# Mutational analysis of an antibody Fv against peptidoglycan-recognition protein SB2

The antibody Fv covered a surface made mostly of loops on the N-acetylmuramoyl-L-alanine amidase domain of peptidoglycan-recognition protein SB2 from Drosophila simulans. This surface combined basic side chains, aromatic rings and stretches of backbone open to hydrogen bonding. All structures and effects described here were computed by modelling, and none was confirmed by experiment.

Target sequence: PVRLIIIHHTVTAPCFNPHQCQLVLRQIRADHMRRKFRDIGYNFLIGGDGRIYEGLGFGIRGEHAPRYNSQSIGIAFIGNFQTGLPPSQMLQAARTLIQIAVQRRQVSPNYSLVGHCQTKATACPG

Starting design: VH: QVQLVQSGAEVKKPGASVKVSCKASGYTFTDYQMNWMRQAPGQGLEWMGWIHLFIRFITYADKFQGRVTFTLDTSISTAYMELSRLRSDDTAVYYCARETYLERADANLLDIWGQGTLVTVSS VL: DVVMTQSPLSLPVTLGQPASISCRSSQSLVYSYGNNVLHWYLQKPGQSPQLLIYLASNRASGVPDRFSGSGSGTDFTLKISRVEAEDVGVYYCMQMMDATSTFGQGTKLEIK

Co-folded model of the target and the binder:
Amino acid sequence: PVRLIIIHHTVTAPCFNPHQCQLVLRQIRADHMRRKFRDIGYNFLIGGDGRIYEGLGFGIRGEHAPRYNSQSIGIAFIGNFQTGLPPSQMLQAARTLIQIAVQRRQVSPNYSLVGHCQTKATACPG
Amino acid sequence: QVQLVQSGAEVKKPGASVKVSCKASGYTFTDYQMNWMRQAPGQGLEWMGWIHLFIRFITYADKFQGRVTFTLDTSISTAYMELSRLRSDDTAVYYCARETYLERADANLLDIWGQGTLVTVSS
Amino acid sequence: DVVMTQSPLSLPVTLGQPASISCRSSQSLVYSYGNNVLHWYLQKPGQSPQLLIYLASNRASGVPDRFSGSGSGTDFTLKISRVEAEDVGVYYCMQMMDATSTFGQGTKLEIK
Repeated sequence: PVRLIIIHHTVTAPCFNPHQCQLVLRQIRADHMRRKFRDIGYNFLIGGDGRIYEGLGFGIRGEHAPRYNSQSIGIAFIGNFQTGLPPSQMLQAARTLIQIAVQRRQVSPNYSLVGHCQTKATACPG
Repeated sequence: QVQLVQSGAEVKKPGASVKVSCKASGYTFTDYQMNWMRQAPGQGLEWMGWIHLFIRFITYADKFQGRVTFTLDTSISTAYMELSRLRSDDTAVYYCARETYLERADANLLDIWGQGTLVTVSS
Repeated sequence: DVVMTQSPLSLPVTLGQPASISCRSSQSLVYSYGNNVLHWYLQKPGQSPQLLIYLASNRASGVPDRFSGSGSGTDFTLKISRVEAEDVGVYYCMQMMDATSTFGQGTKLEIK
């Protein structure tokens, strides 16, 4: 089990139903492959509809935070949340996903939860 | 000026512990990560692990897991490496080095090294 | 566990002649934007290591242009076009791809 959960936002258009969100996932995957990643870099994504979307899933090393990828799960909120929090349904989906991850022993019960900017430098807001 | 100044040389007996300090100056201590390395006499560099100073996430090299501990005192901008149950083959110069993230490249490197601390373990 | 293998381990060179050091990794070091997370360090006698080349091919500040790095994936090369006396020391490649980092064994460059 990994010891770290890293929270991201995609800085893309939001999506509000499974059809829209699957299109956004395909776009994100294409963007990541242009960056020379082998697939979408996040393990899971959360749509504006409050649904959990599988990126790489459990058990596959992500490409979302250098130095941390093999020891973390990357969870990305779909949308741009630089200035505000995600809606409550997205936050609840993240909480649910983390509970599932712990229950399935993919994440240590003593995990740390951090934002992506915190892994790079400590000058992040909040 | 950015620098890392390490504590002085130490002589220890087998079975003891040693704690090496690494004091940072010239930059915001918690904005970077710290790596520890060692180099036995006449041998190459060996990575021991790293610590993220803000989120306190630590990775130890497998070889040292269970014997090494990284700690911090942010009030005096100092990182510590403690190695326990010393053996004669732990005789080495121990280095701290600052890790910097290159935003444009999305990658990390070691840019500033301490002067090294000789630890001698002799029976 | 990424193993870094350097060749040669000892490199005697005549002043003014070129030198070449090889570094091979057990896994690809290609990451974001195609960057290879492979660095070269020089440890001059009696000194701490200093950064020479970062991300396979970029010279660190103050490093003369006679030093160059190349390679991608698993095979990397450091070249010195004309060796000078101050180039004596031990050269290390280092990977910082993920959670763990590793150094090559070192290549000791000496003037013969």

Residues are numbered sequentially along each chain, without an antibody numbering scheme. Binder residues carry the prefix VH or VL, and those without a prefix belong to the target.

In the starting model, R67 was surrounded by VH N35, VH W50, VH E99 and VL S101. The light chain also covered R35, F37 and much of the loop from R61 to Q71, while the heavy chain reached R3, L4 and the segment from V114 to T122. Each mutant was built on the running best, initially the starting design, and compared with it.

## VH CDR2 and CDR3 near Y68 and K120

VH F57->Y added a hydroxyl to a CDR2 ring that rested against R3, L4, Y68 and Q71. The mutation was predicted to be neutral and was not kept. The tyrosine formed a hydrogen bond with Q71, but packing against R3 was lost, as was the bond from the VH I58 backbone to R3. The polar gain probably did no more than offset these and nearby losses.

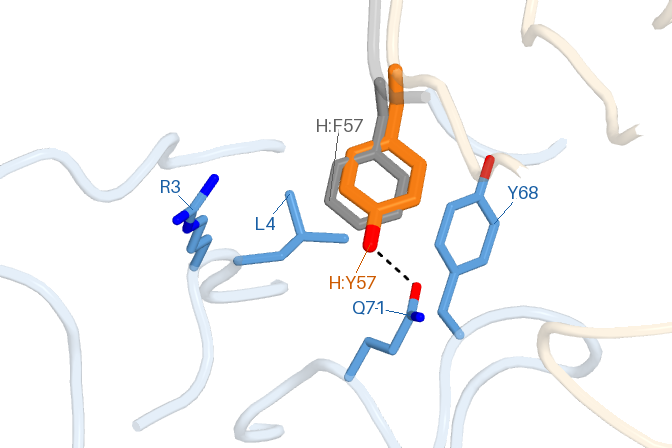
VH F57->Y beside R3, L4, Y68 and Q71, with the old side chain in gray, the new one in orange and target residues in blue. Throughout, dashed lines are the polar contacts of just the one model drawn; the text follows the consensus of the predictions, so the two can differ.

VH Y101->E put an acid in place of a CDR3 ring that lay against K120. The modelled interface deteriorated slightly, and tyrosine was retained. The glutamate added a salt bridge to K120, but VH D106, VH N108 and VL Y31 lost their packing against P66, R67 and F37, respectively. An ion pair must displace bound water, and this one may have gained too little to cover those losses.

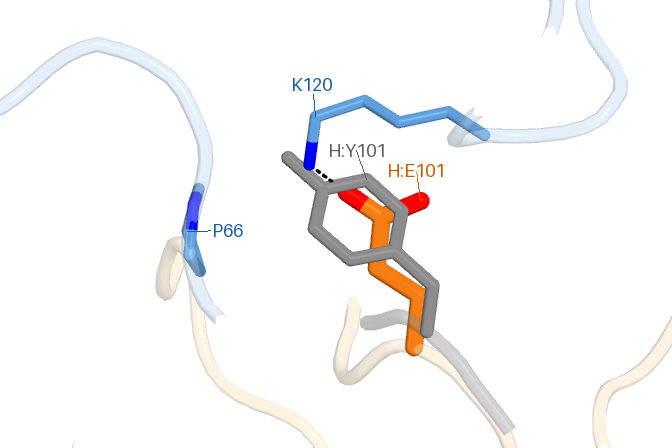
VH Y101->E with P66 and K120.

## VH CDR1 and CDR2 along the C117 to A123 segment

VH F54->R and VH I58->T were introduced together in CDR2, where the phenylalanine leaned on Q118 and T122 and the isoleucine backbone bonded to R3. The pair was predicted to be slightly beneficial and became the running best. The arginine only grazed T122 and A123, and the threonine preserved the bond to R3. These contacts did not explain the gain, and neither mutation could be credited alone.

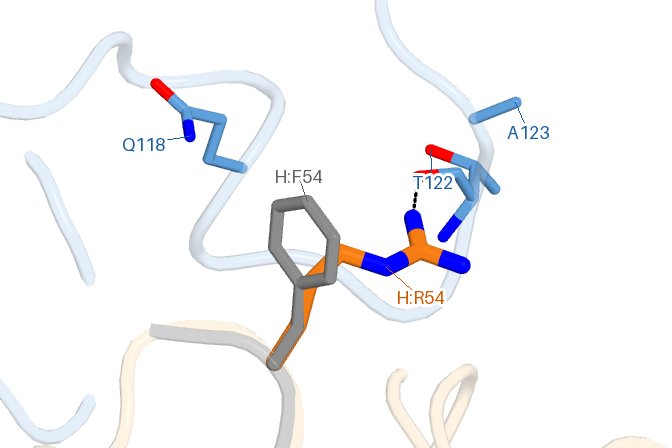
VH F54->R with Q118, T122 and A123.

VH Q33->T shortened a CDR1 side chain in marginal contact with T119, K120 and A121. The modelled interface improved, and the mutation was carried forward. Threonine itself only brushed A121, but VH Y32 now packed against A121, and VH R54 lay against Q118 and bonded to its backbone. The smaller residue probably let its neighbours settle closer to the target.

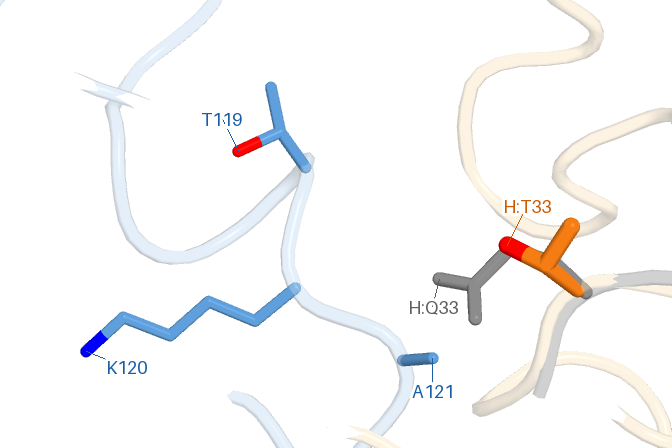
VH Q33->T near T119, K120 and A121.

VH R54->K kept the charge of an arginine that by then donated hydrogen bonds to the backbone of C117, Q118, K120 and T122. The modelled interface was about as good as before, so arginine stayed. Lysine made no lasting contact, while VH Y32 and VH Y101 gained packing against T122 and VH E99 against A121. This may have compensated, suggesting that the arginine's bonds were replaceable.

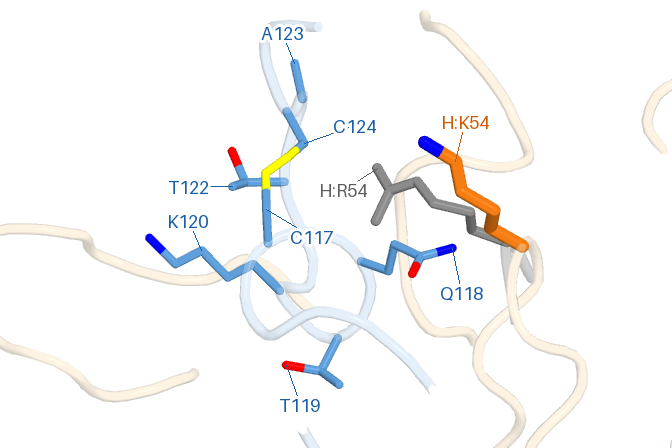
VH R54->K with target residues including C117, Q118, K120 and T122.

## The CDR3 loops at P66 and R67

VH N108->L and VL T100->Y placed more hydrophobic residues in both CDR3 loops. The asparagine had lightly touched P66, R67 and A121, and the threonine had just reached R67. This mutant was expected to be a weaker binder and was set aside. Leucine packed against P66 and R67 and tyrosine remained peripheral, but VH D31 lost its hold on T122 and A123. Tighter packing in one place may have displaced CDR1 in another, although the two mutations were not separated.

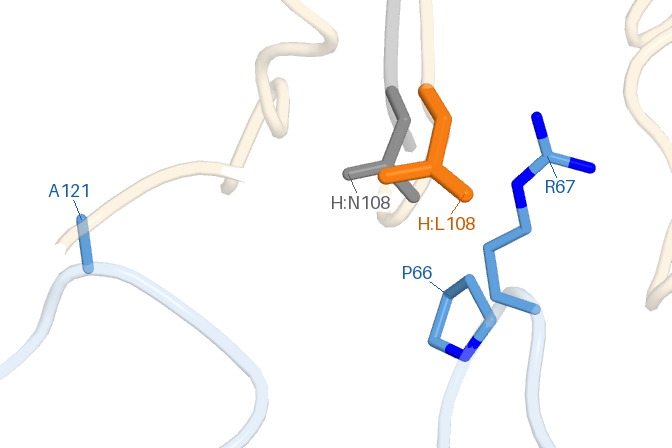
VH N108->L beside P66, R67 and A121.

## VH CDR1 and CDR2 from Q118 to A123

VH D31->N removed the charge from a CDR1 residue that packed against T122 and A123 and shared a backbone-to-backbone hydrogen bond with T122. The change was predicted to be neutral and was not adopted. Asparagine reproduced all of these contacts, so the charge appeared dispensable.

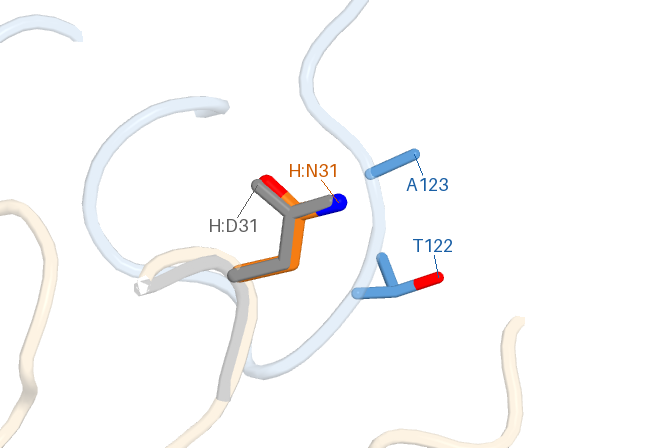
VH D31->N with T122 and A123.

VH D31->V set a branched, nonpolar side chain against the same two target residues. The modelled interface deteriorated, and aspartate remained. Valine kept the local contacts, but VH H52 lost its packing and bond with T119, and VH R54 its bond to the Q118 backbone. Branching close to the main chain may have shifted CDR1 and the adjacent CDR2.

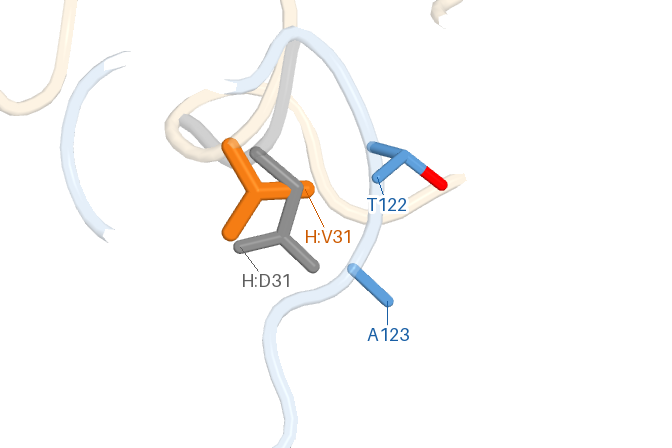
VH D31->V with T122 and A123.

VH H52->N replaced a CDR2 histidine that rested on T119 and bonded to the backbone of Q118, T119 and K120. Expected to be a stronger binder, this mutant became the running best. Asparagine kept the bonds to Q118 and T119 and added one to Y68. Its compact amide probably fitted better between these two parts of the target, outweighing the lost ring packing and bond to K120.

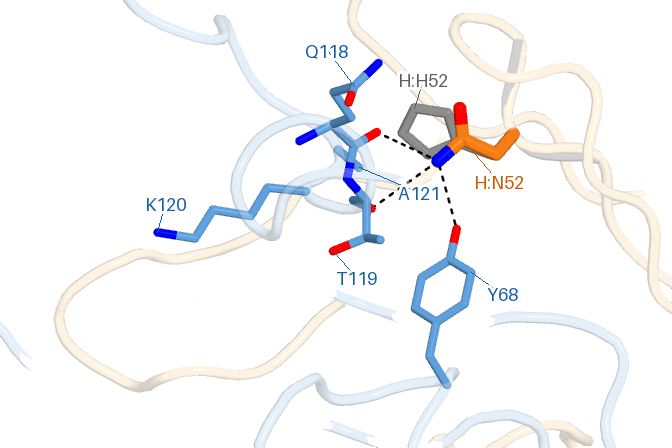
VH H52->N among Y68, Q118, T119, K120 and A121.

VH D31->F was combined with VL T100->Y, placing rings where the aspartate met T122 and A123 and where the threonine grazed R67. The combination was predicted to be slightly deleterious and was dropped. Phenylalanine kept the backbone bond to T122 but packed only against A123, and tyrosine again made little contact. VH N52 lost its bond to T119, and VH R54 traded bonds to C117 and Q118 for one to C124. A nonpolar residue at VH position 31 may again have disturbed CDR2, but the light-chain mutation could also have contributed.

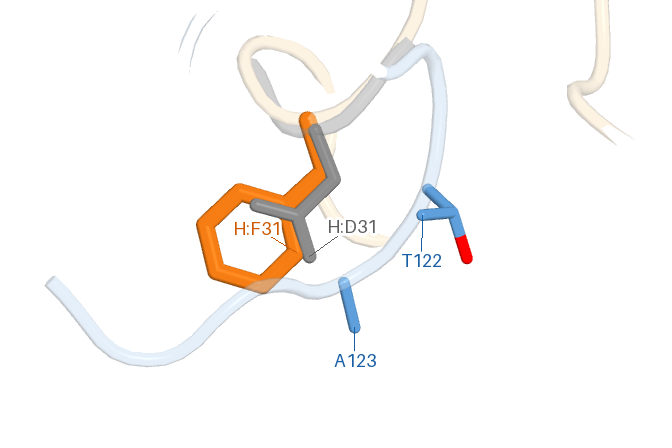
VH D31->F with T122 and A123.

## VL CDR1 and CDR3

VL V37->L altered a CDR1 residue with no persistent target contact, and the accompanying VL M97->L a CDR3 residue that just reached R67. The modelled interface held level, and neither was kept. Neither leucine engaged the target. VL D98 lost its salt bridge to R61 and its bond to N69, while the VL A99 backbone gained a bond to R67, so the indirect effects may have roughly cancelled.

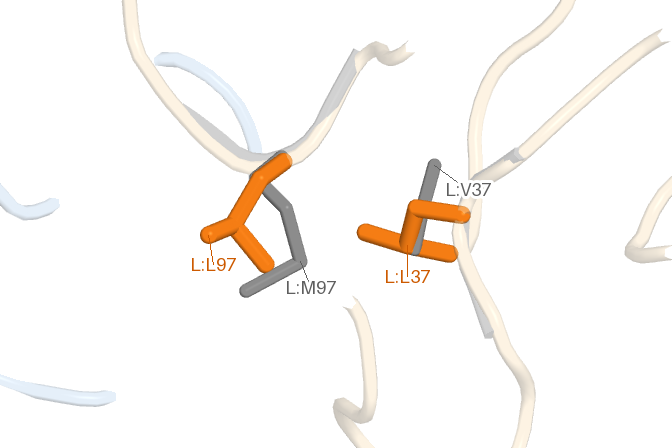
VL M97->L and VL V37->L, with no target residue near enough to be drawn.

## VH CDR1 and CDR3 around A121

VH Y101->F removed the hydroxyl from a residue that now packed against K120 and A121 and bonded to A121 backbone to backbone. The predicted effect was neutral, leaving the running best unchanged. Phenylalanine made the same contacts, which implied that the hydroxyl contributed little.

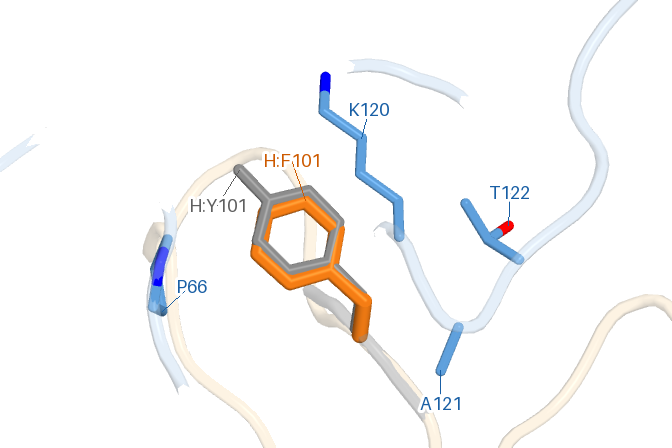
VH Y101->F near P66, K120, A121 and T122.

VH T33->A trimmed a side chain in faint contact with Y68 and A121. It was predicted to be deleterious, and threonine was retained. Alanine still brushed A121, but VH N52 and VH R54 lost their bonds to the backbone of Q118 and C117, respectively. Since both glutamine and alanine fared worse, threonine probably had the size and shape to support CDR2 without crowding it.

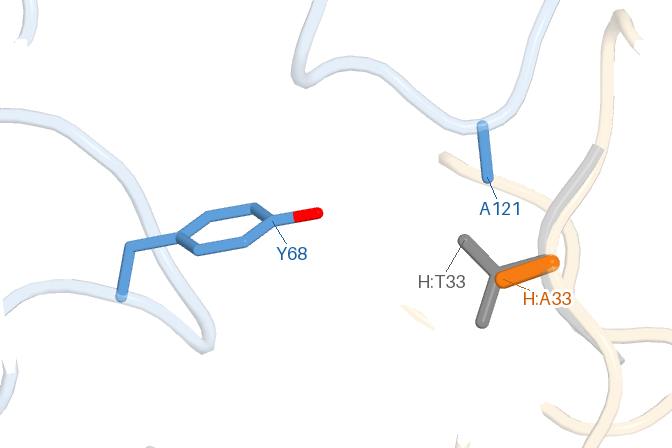
VH T33->A with Y68 and A121.

VH Y101->T exchanged the ring lying against K120 and A121 for a small polar side chain. The mutant was expected to bind about as well as the running best and was not carried forward. Threonine preserved the local contacts and added a bond to the A121 backbone, while VH D106 and VL S32 lost polar contacts with R35. Gains and losses seemed to balance, and a ring was apparently not required.

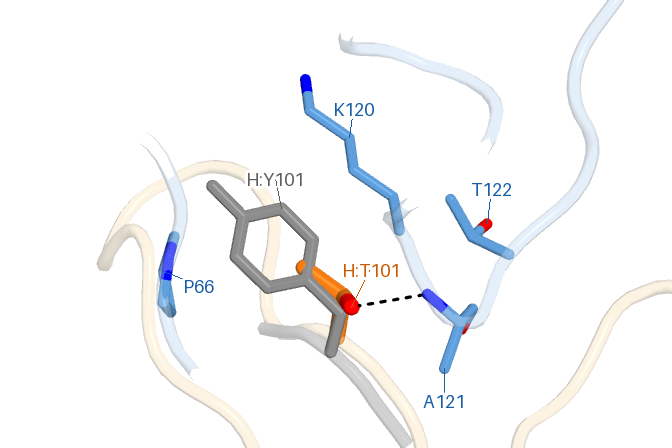
VH Y101->T near P66, K120, A121 and T122.

VH N108->I, made alone, replaced the asparagine that skimmed P66, R67 and A121. The modelled interface deteriorated, and asparagine stayed. Isoleucine packed against R67, but VH D31 lost its backbone bond to T122 and its packing against T122 and A123. The same losses had accompanied leucine, suggesting that hydrophobic bulk here drew CDR1 away from the target.

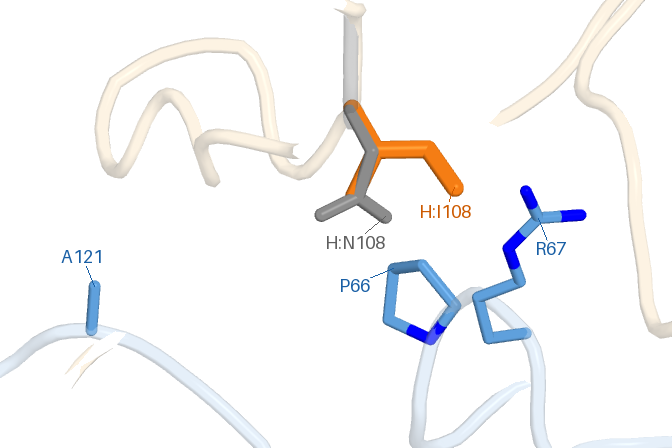
VH N108->I beside P66, R67 and A121.

## The interface as a whole

The best design carried VH Q33->T, VH H52->N, VH F54->R and VH I58->T. Its modelled interface was far better than that of the starting design, although it was predicted with only moderate confidence.

Final design: VH: QVQLVQSGAEVKKPGASVKVSCKASGYTFTDYTMNWMRQAPGQGLEWMGWINLRIRFTTYADKFQGRVTFTLDTSISTAYMELSRLRSDDTAVYYCARETYLERADANLLDIWGQGTLVTVSS VL: DVVMTQSPLSLPVTLGQPASISCRSSQSLVYSYGNNVLHWYLQKPGQSPQLLIYLASNRASGVPDRFSGSGSGTDFTLKISRVEAEDVGVYYCMQMMDATSTFGQGTKLEIK

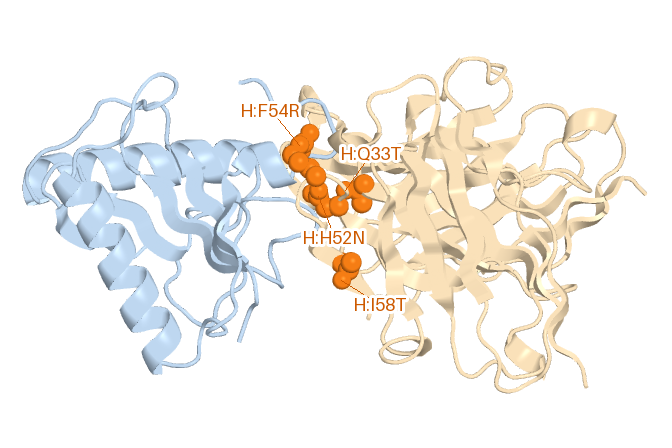
The final complex, with the target in pale blue, the binder in pale orange and side chains that differ from the start as orange spheres.

The predictions favored a binder that held both the R61 to Q71 loop and the backbone from C117 to A123. R67 was enclosed by acidic VH E99, aromatic VH W50 and polar VH N35 and VL S101. Further acids at VH D106, VH E103 and VL D98 paired with R35, K120 and R61, and VL Y31 and VL Y33 covered F37 and R35. These binder positions were never varied, so their importance was inferred from contacts alone.

Among the varied VH positions, the predictions favored threonine at 33, a compact amide at 52, and small polar residues at 31 and 108. Arginine at 54 with threonine at 58 gave a slight advantage, and lysine served about equally at 54. Position 57 accepted phenylalanine or tyrosine, and 101 accepted all three uncharged residues tried. The models argued against hydrophobic side chains at VH 31 and 108, glutamine or alanine at VH 33 and, mildly, glutamate at VH 101. More generally, they disfavored local packing gained at the expense of the heavy chain's hydrogen bonds to the target backbone.